The target is the antitoxin Xre/MbcA/ParS-like toxin-binding domain-containing protein from Emticicia, or possibly one domain of it. Its binding site combines hydrophobic and charged side chains from helices with neighbouring loops and the C-terminal tail.

Target sequence: MQAYEGISAKKMQELMVATHQEKNFFADILHISPKTLDRYIKEDKKFNPTESEKMLKLEQVYEWGKEVFGDVDTFNRWIIKPAYGLGDRIPKILMQTHGGLTLVEDELIRIAYGALA

The starting design is a 68-residue minibinder: MTEEERLQRIAKIIAKLFLKAQKLGLVKYEALQKPGFGRENYQKNFDLSDEEFDRVMEIAREIVAKNQ

Predicted structure:
């Protein structure tokens, strides 16, 4: 819903608070400089549809991360280390692409419920 | 946080995930009793040694049993 209308600078700031991540994390995911991200926020600019979709998917990934690991900080420690179920790839690096965000989300679902099969 | 507090916290998370799946009809209580349940999904992702994993699952089984 919000992706096709473009997410706001306010939503971006809410994501920064909710994820406990600094602006560089978001700049890396959006493939823009931190200075460009600062300018977008200062100008209250809506993010384009591609950027917005990534940010909404990131929000979904963090919802799963909180479900699996209990809190944002524990999830944040997991994303910086090689993940066994992702072929020892580092989730934080994967999260810089739409496909990688999907891979991380799928892995979180598997951690939560995969042992149940 | 002490090591035991860490293990207790992880065990509560695993128990919560199991109880939620049980409510959704995805798993039966007996699955939790199977040897090796959860090792592949939880041990590495929570950075647990073999001994820590065994302790975590012991605690998680107790929590789940209390909520049957």
């Amino acid at each position: 819903m919000q992706a096709y209308e473009g997410i706001s600078a306010k939503k971006m700031q809410e994501l920064m608070v909710a994820t406990h991540q600094e602006k560089n994390f978001f700049a890396d995911i959006l493939h823009i400089s931190p200075k460009t991200l600062d300018r977008y926020i200062k100008e209250d600019k809506k993010f384009n549809p591609t950027e917005s979709e990534k940010m909404l998917k990131l929000e979904q990934v963090y919802e799963w991360g909180k479900e699996v690991f209990g809190d944002v900080d524990t999830f944040n420690r997991w994303i910086i280390k090689p993940a066994y179920g992702l072929g020892d790839r580092i989730p934080k690096i994967l999260m810089q692409t739409h496909g990688g965000l999907t891979l991380v989300e799928d892995e979180l679902i598997r951690i939560a419920y995969g042992a149940l099969a | 946080m002490t090591e035991e507090e860490r293990l207790q916290r992880i065990a509560k998370i695993i128990a919560k995930l199991f109880l939620k799946a049980q409510k959704l009809g995805l798993v039966k209580y007996e699955a939790l009793q199977k040897p090796g349940f959860g090792r592949e999904n939880y041990q590495k992702n929570f950075d647990l040694s073999d001994e820590e994993f065994d302790r975590v699952m012991e605690i998680a089984r107790e929590i789940v049993a209390k909520n049957q």

At the outset, binder helix 1 lies against target E67, G70, A112 and Y113, binder loops meet the tail around target L116, and binder helix 3 faces target F69, W78, Y84 and I111. All structures here are computed, and the effect of each change is inferred from those predictions rather than measured. Each step alters the baseline, meaning the best design so far, and is compared with it.

## Step 1: L17->V

Is predicted binding lower or higher after L17->V? Lower. In helix 1, binder L17 rests against target E67 and A112. With valine, the binder has no reliable placement on the target. The shorter side chain may fail to reach that surface. The starting design remains the baseline.

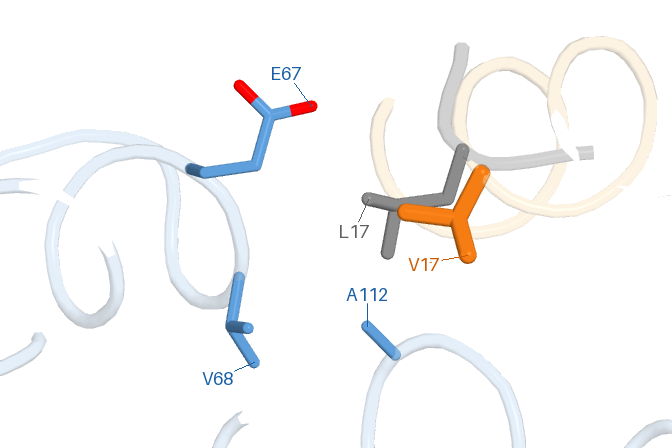
L17->V, with the old side chain in gray, the new one in orange, and target E67, V68 and A112 in blue. Dashes in these pictures mark polar contacts in a single prediction; the description keeps to bonds found in a majority of the models.

## Step 2: L17->R/K44->Y/D47->E

Does L17->R/K44->Y/D47->E tend to improve or spoil modelled binding? It tends to spoil it. Besides L17, this replaces binder K44, which lies against target Y84 from helix 3, and binder loop residue D47, which forms a salt bridge with target K81. No dependable complex emerges. A charge at position 17 may be unwelcome, but the effects cannot be separated, and all three changes are dropped.

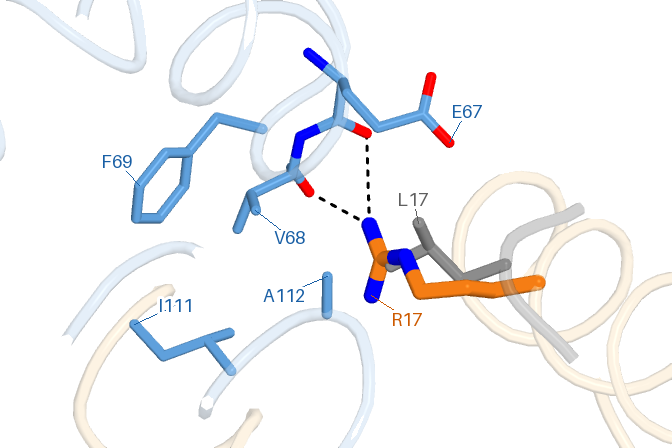
L17->R beside target E67, V68, F69, I111 and A112.

## Step 3: R9->Q/V27->L/N45->I

Is the effect of R9->Q/V27->L/N45->I on predicted affinity positive, negative, or null? Negative. Binder R9 in helix 1 pairs with target D71, and binder V27 in a loop touches target L116. Binder N45 in helix 3 meets target F69 and I111 and hydrogen-bonds to W78. The new side chains can supply neither that salt bridge nor that hydrogen bond, but the resulting placement is uncertain and no single change can be blamed. None is kept.

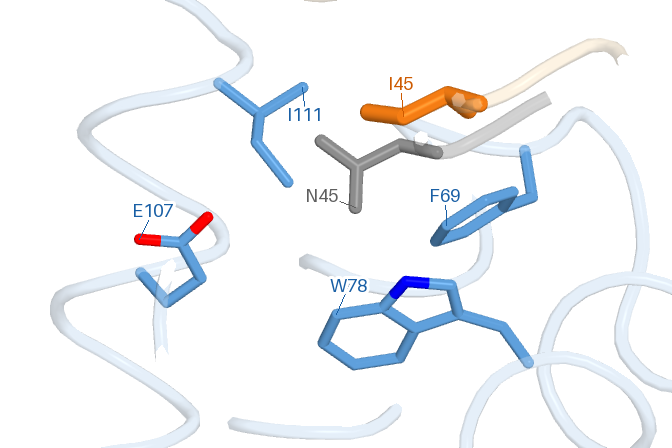
N45->I among target F69, W78, E107 and I111.

## Step 4: R9->L

Is R9->L expected to favour binding or disfavour it? To disfavour it. Leucine removes the positive charge that pairs with target D71, and the binder's position becomes unclear. The starting design may rely on that salt bridge, and R9 stays.

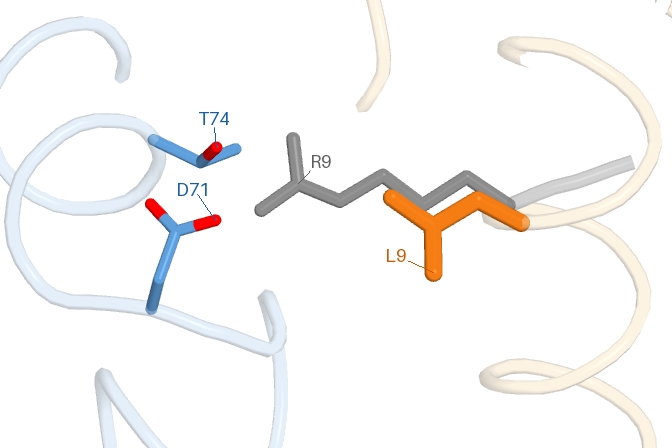
R9->L near target D71 and T74.

## Step 5: N41->W

Is computed binding lower or higher after N41->W? Lower. Binder N41 in helix 3 hydrogen-bonds to the backbone of target R110 and touches I111 and A115. Tryptophan's fused rings may fit poorly here, although there is no trustworthy structure to show it. The baseline stands.

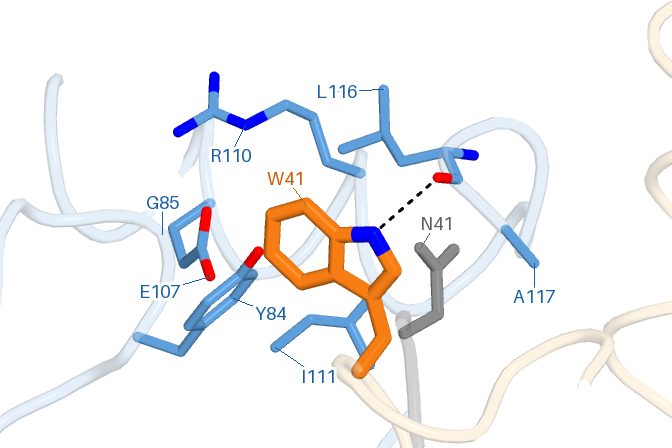
N41->W with target Y84, E107, R110, I111 and L116.

## Step 6: L17->F

Does L17->F tend to improve or spoil predicted binding? It improves it greatly. Phenylalanine keeps leucine's contacts with target E67 and A112 and also reaches W64, V68 and Y113. Its broad ring appears to fill a largely hydrophobic hollow that leucine only partly covers.

Along helix 1, binder K16 gains a salt bridge with target E67, binder R9 hydrogen-bonds to the backbone of target G70, and binder I13 shifts from target G70 to V68. Binder N41 loses its bond to target R110 and its packing against I111. F17 joins the baseline.

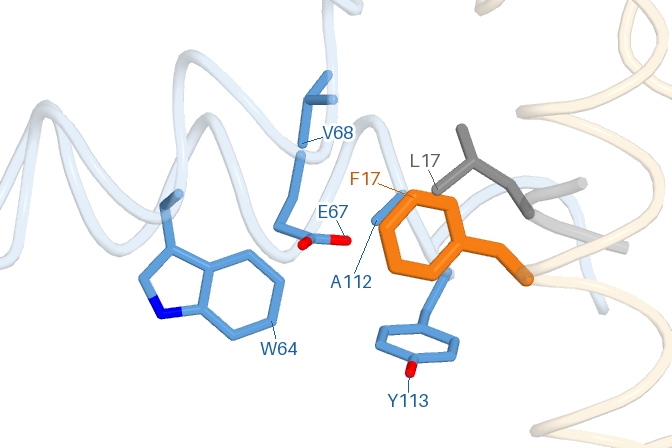
L17->F among target W64, E67, V68, A112 and Y113.

## Step 7: Y42->H

Is the effect of Y42->H on modelled affinity positive, negative, or null? Strongly negative. Binder Y42 in helix 3 lies against target A115 in this baseline, and with histidine the complex is no longer convincingly predicted. The smaller, more polar ring may support the target's tail less well. Y42 is retained.

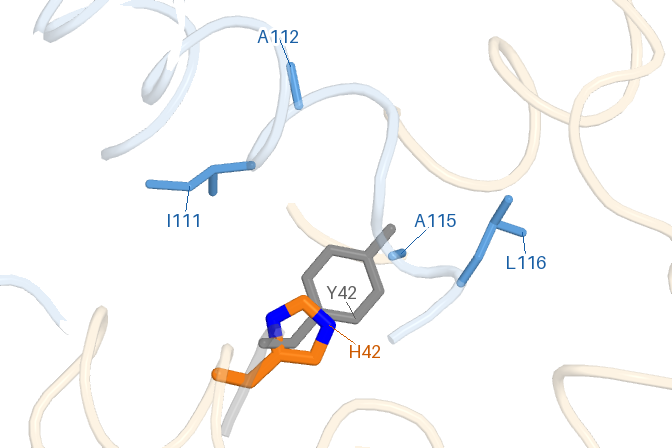
Y42->H beside target I111, A112, A115 and L116.

## Step 8: F17->A

Does F17->A favour or disfavour predicted binding? It disfavours it heavily. A methyl group replaces the ring that spans target W64, E67, V68, A112 and Y113, and the binder finds no settled position. An emptied hollow is the likely cause, and F17 stays.

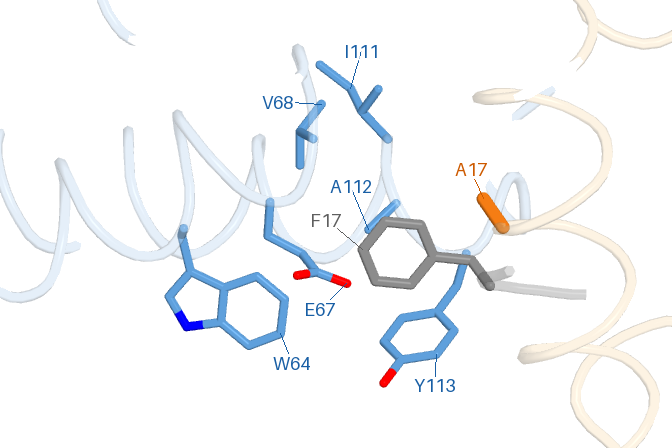
F17->A facing target W64, E67, V68, A112 and Y113.

## Step 9: F46->Y

Is expected binding lower or higher after F46->Y? Higher. Binder F46 in helix 3 sits against target V68 and F69. Tyrosine preserves those contacts, adds target I111 and hydrogen-bonds to the backbone of V68. A hydroxyl seems to suit this spot, where a polar backbone group borders hydrophobic side chains.

The gain comes despite losing the hydrogen bond from binder N45 to target W78 and the salt bridge from binder D47 to target K81. Y46 is carried forward.

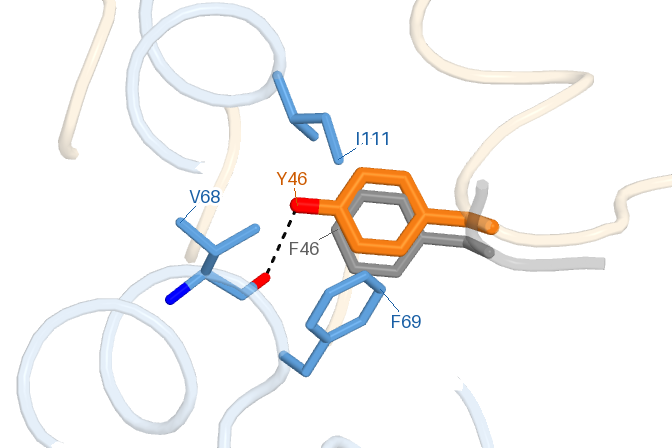
F46->Y against target V68, F69 and I111.

## Step 10: E40->N

Does E40->N tend to improve or spoil computed binding? It spoils it badly. Binder E40 in helix 3 lies along target Y84 and hydrogen-bonds to it, whereas asparagine only grazes it. The shorter, neutral side chain probably cannot hold that tyrosine. Binder F17 also loses target V68, and a restored salt bridge from binder D47 to target K81 does not compensate. E40 stays.

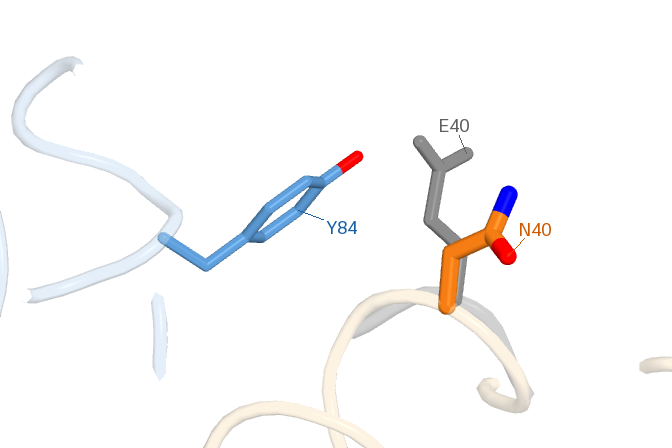
E40->N next to target Y84.

## Step 11: K44->L

Is the effect of K44->L on predicted affinity positive, negative, or null? Very negative. Both side chains touch target Y84, and the only contact lost is the hydrogen bond from binder R9 to the backbone of target G70. The contacts do not readily explain so large a drop, though lysine's charge or reach may matter. The change is discarded.

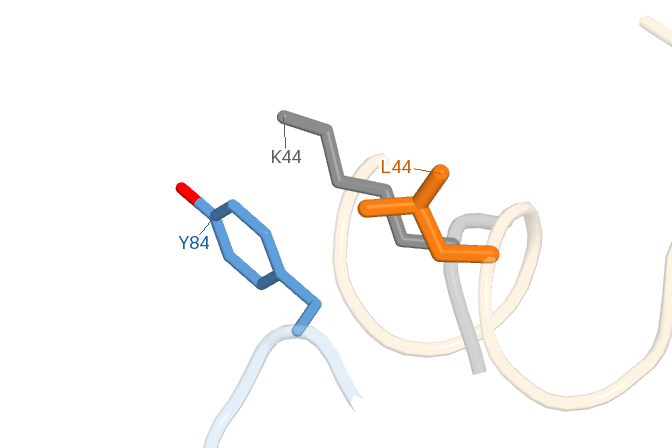
K44->L alongside target Y84.

## Step 12: N45->Q

Does N45->Q favour or disfavour modelled binding? It disfavours it sharply. Glutamine keeps the contact with target I111 and adds a hydrogen bond to E107. However, binder E40 lets go of target Y84, and binder R9 loses its bond to target G70. The longer side chain may nudge the binder out of place, so that the new bond costs more than it brings. The baseline is unchanged.

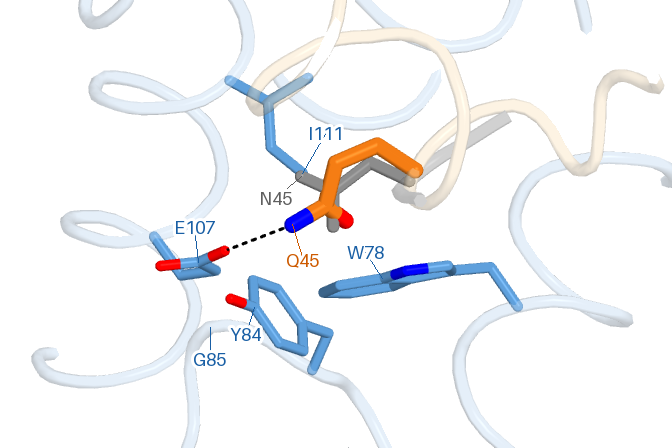
N45->Q among target W78, Y84, E107 and I111.

## Step 13: A31->D/N41->Y/N45->S

Is predicted binding lower or higher after A31->D/N41->Y/N45->S? Higher. In the baseline, binder N41 touches target A115 and hydrogen-bonds to the backbone of I111. Tyrosine spreads across target Y84, E107, R110, I111, G114 and A115, hydrogen-bonding to E107 and R110. Binder S45 maintains the contact with target I111, while binder position 31 in helix 2 makes no lasting target contact before or after.

Contacts with the target's tail rearrange. Binder L26 gains target L116 as binder F18 loses it, binder F37 moves from target A115 to A117, and binder Y42 bonds to the backbone of target G114. Binder Y41 looks influential, perhaps with serine making room, but this step alone cannot assign credit. All three changes enter the baseline.

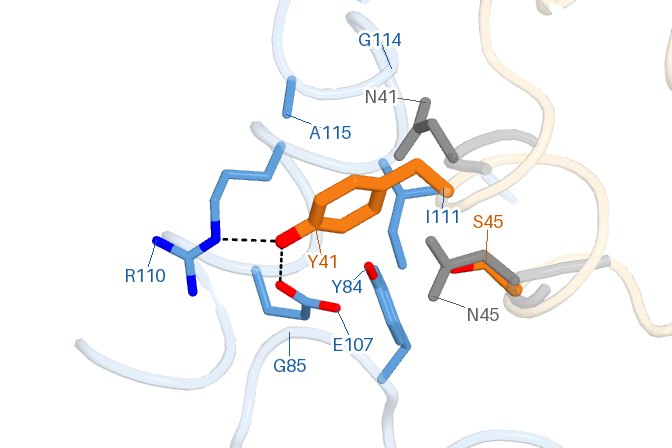
N41->Y/N45->S with target Y84, E107, R110, I111, G114 and A115.

## Step 14: K44->E

Is K44->E expected to improve or spoil binding? To spoil it severely. Glutamate still touches target Y84, but binder Y41 loses both its packing and its hydrogen bond with target E107. Repulsion from that acidic residue is possible. Since neutral leucine also fares poorly, losing lysine's long, positive side chain may be the common cause. K44 remains.

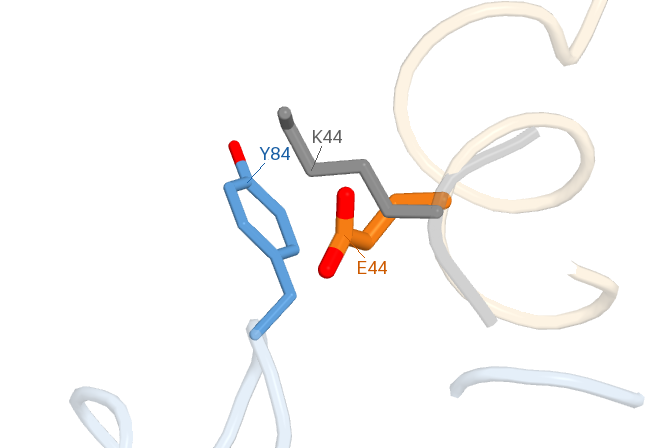
K44->E beside target Y84.

## Step 15: D47->K

Is the effect of D47->K on computed affinity positive, negative, or null? Strongly negative. Binder D47 only brushes target K81 in this baseline, and lysine makes similarly faint contact with target P82. Contacts along the target's tail reshuffle, and binder Y41 loses target G114. Repulsion from target K81 is plausible, but the contacts leave the size of the drop unexplained. D47 is kept.

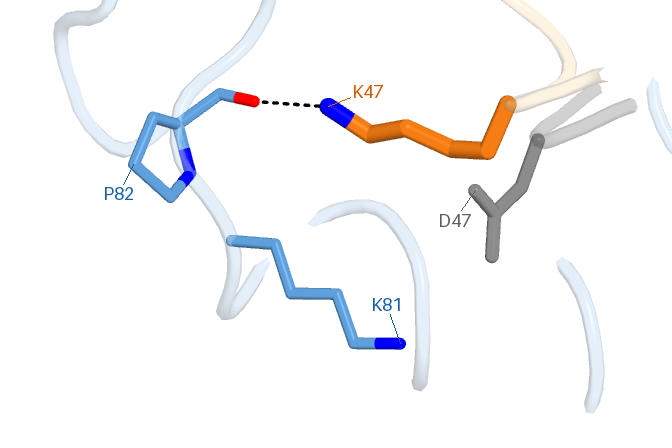
D47->K near target K81 and P82.

## Step 16: Y41->N

Does Y41->N favour or disfavour predicted binding? It disfavours it. Asparagine returns to target A115 and the backbone of I111, giving up Y84, E107, R110 and G114. The tail contacts gained by binder L26, F37 and Y42 in step 13 also disappear. Because binder D31 and S45 are still present, this reversal isolates a benefit from tyrosine in their company. Y41 stays.

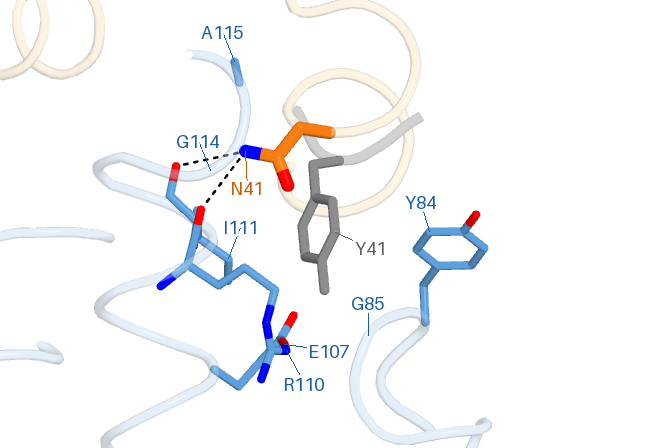
Y41->N among target Y84, E107, R110, I111, G114 and A115.

## Step 17: F17->I

Is modelled binding lower or higher after F17->I? Much lower. Binder F17 contacts target W64, E67, A112 and Y113, while isoleucine leaves the binder without a credible placement. Hydrophobicity alone seems insufficient without the ring's reach and flat shape. The baseline keeps F17.

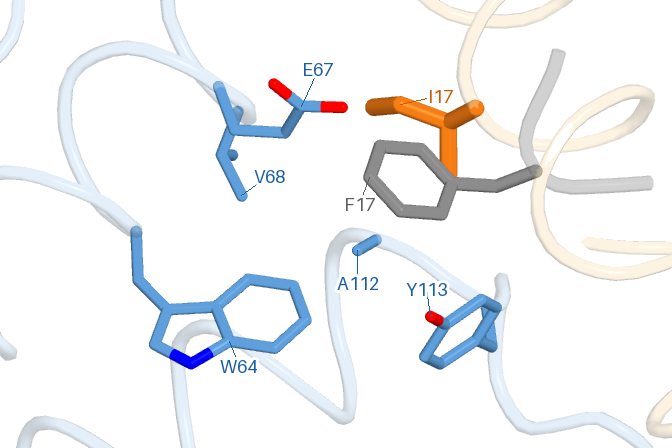
F17->I facing target W64, E67, V68, A112 and Y113.

## What the predictions favour

The best design overall comes from step 13. It carries L17->F/A31->D/N41->Y/N45->S/F46->Y and is predicted to bind far better than the start, with a confidently modelled interface.

Its sequence is: MTEEERLQRIAKIIAKFFLKAQKLGLVKYEDLQKPGFGREYYQKSYDLSDEEFDRVMEIAREIVAKNQ

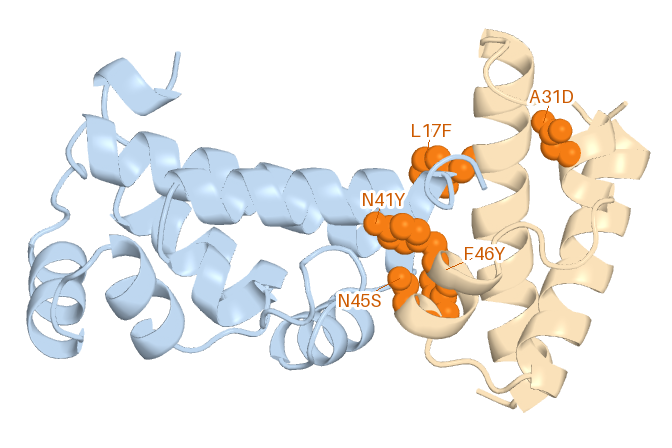
The whole final complex, with the target in pale blue, the binder in pale orange and the side chains that differ from the start as orange spheres.

The predictions favour aromatic side chains at binder positions 17, 41 and 46. Phenylalanine at 17 fits among target W64, E67, A112 and Y113. Tyrosine combines packing with hydrogen bonds, at 41 to target E107 and R110 and at 46 to the backbone of target V68. Around these, the predictions favour keeping binder E40 and K44 against target Y84, binder Y42 by the target's tail, and binder R9 and D47 at the edges. A small polar residue is accepted at binder position 45, though neither S45 nor D31 has a demonstrated benefit of its own.

In the binder, the predictions argue against small or beta-branched residues at 17, leucine at 9, asparagine at 40, histidine at 42, leucine or glutamate at 44, glutamine at 45 and lysine at 47. Tryptophan at 41 is also disfavoured, at least in the starting design, which suggests that a ring's shape and hydrogen bonding matter more there than bulk alone.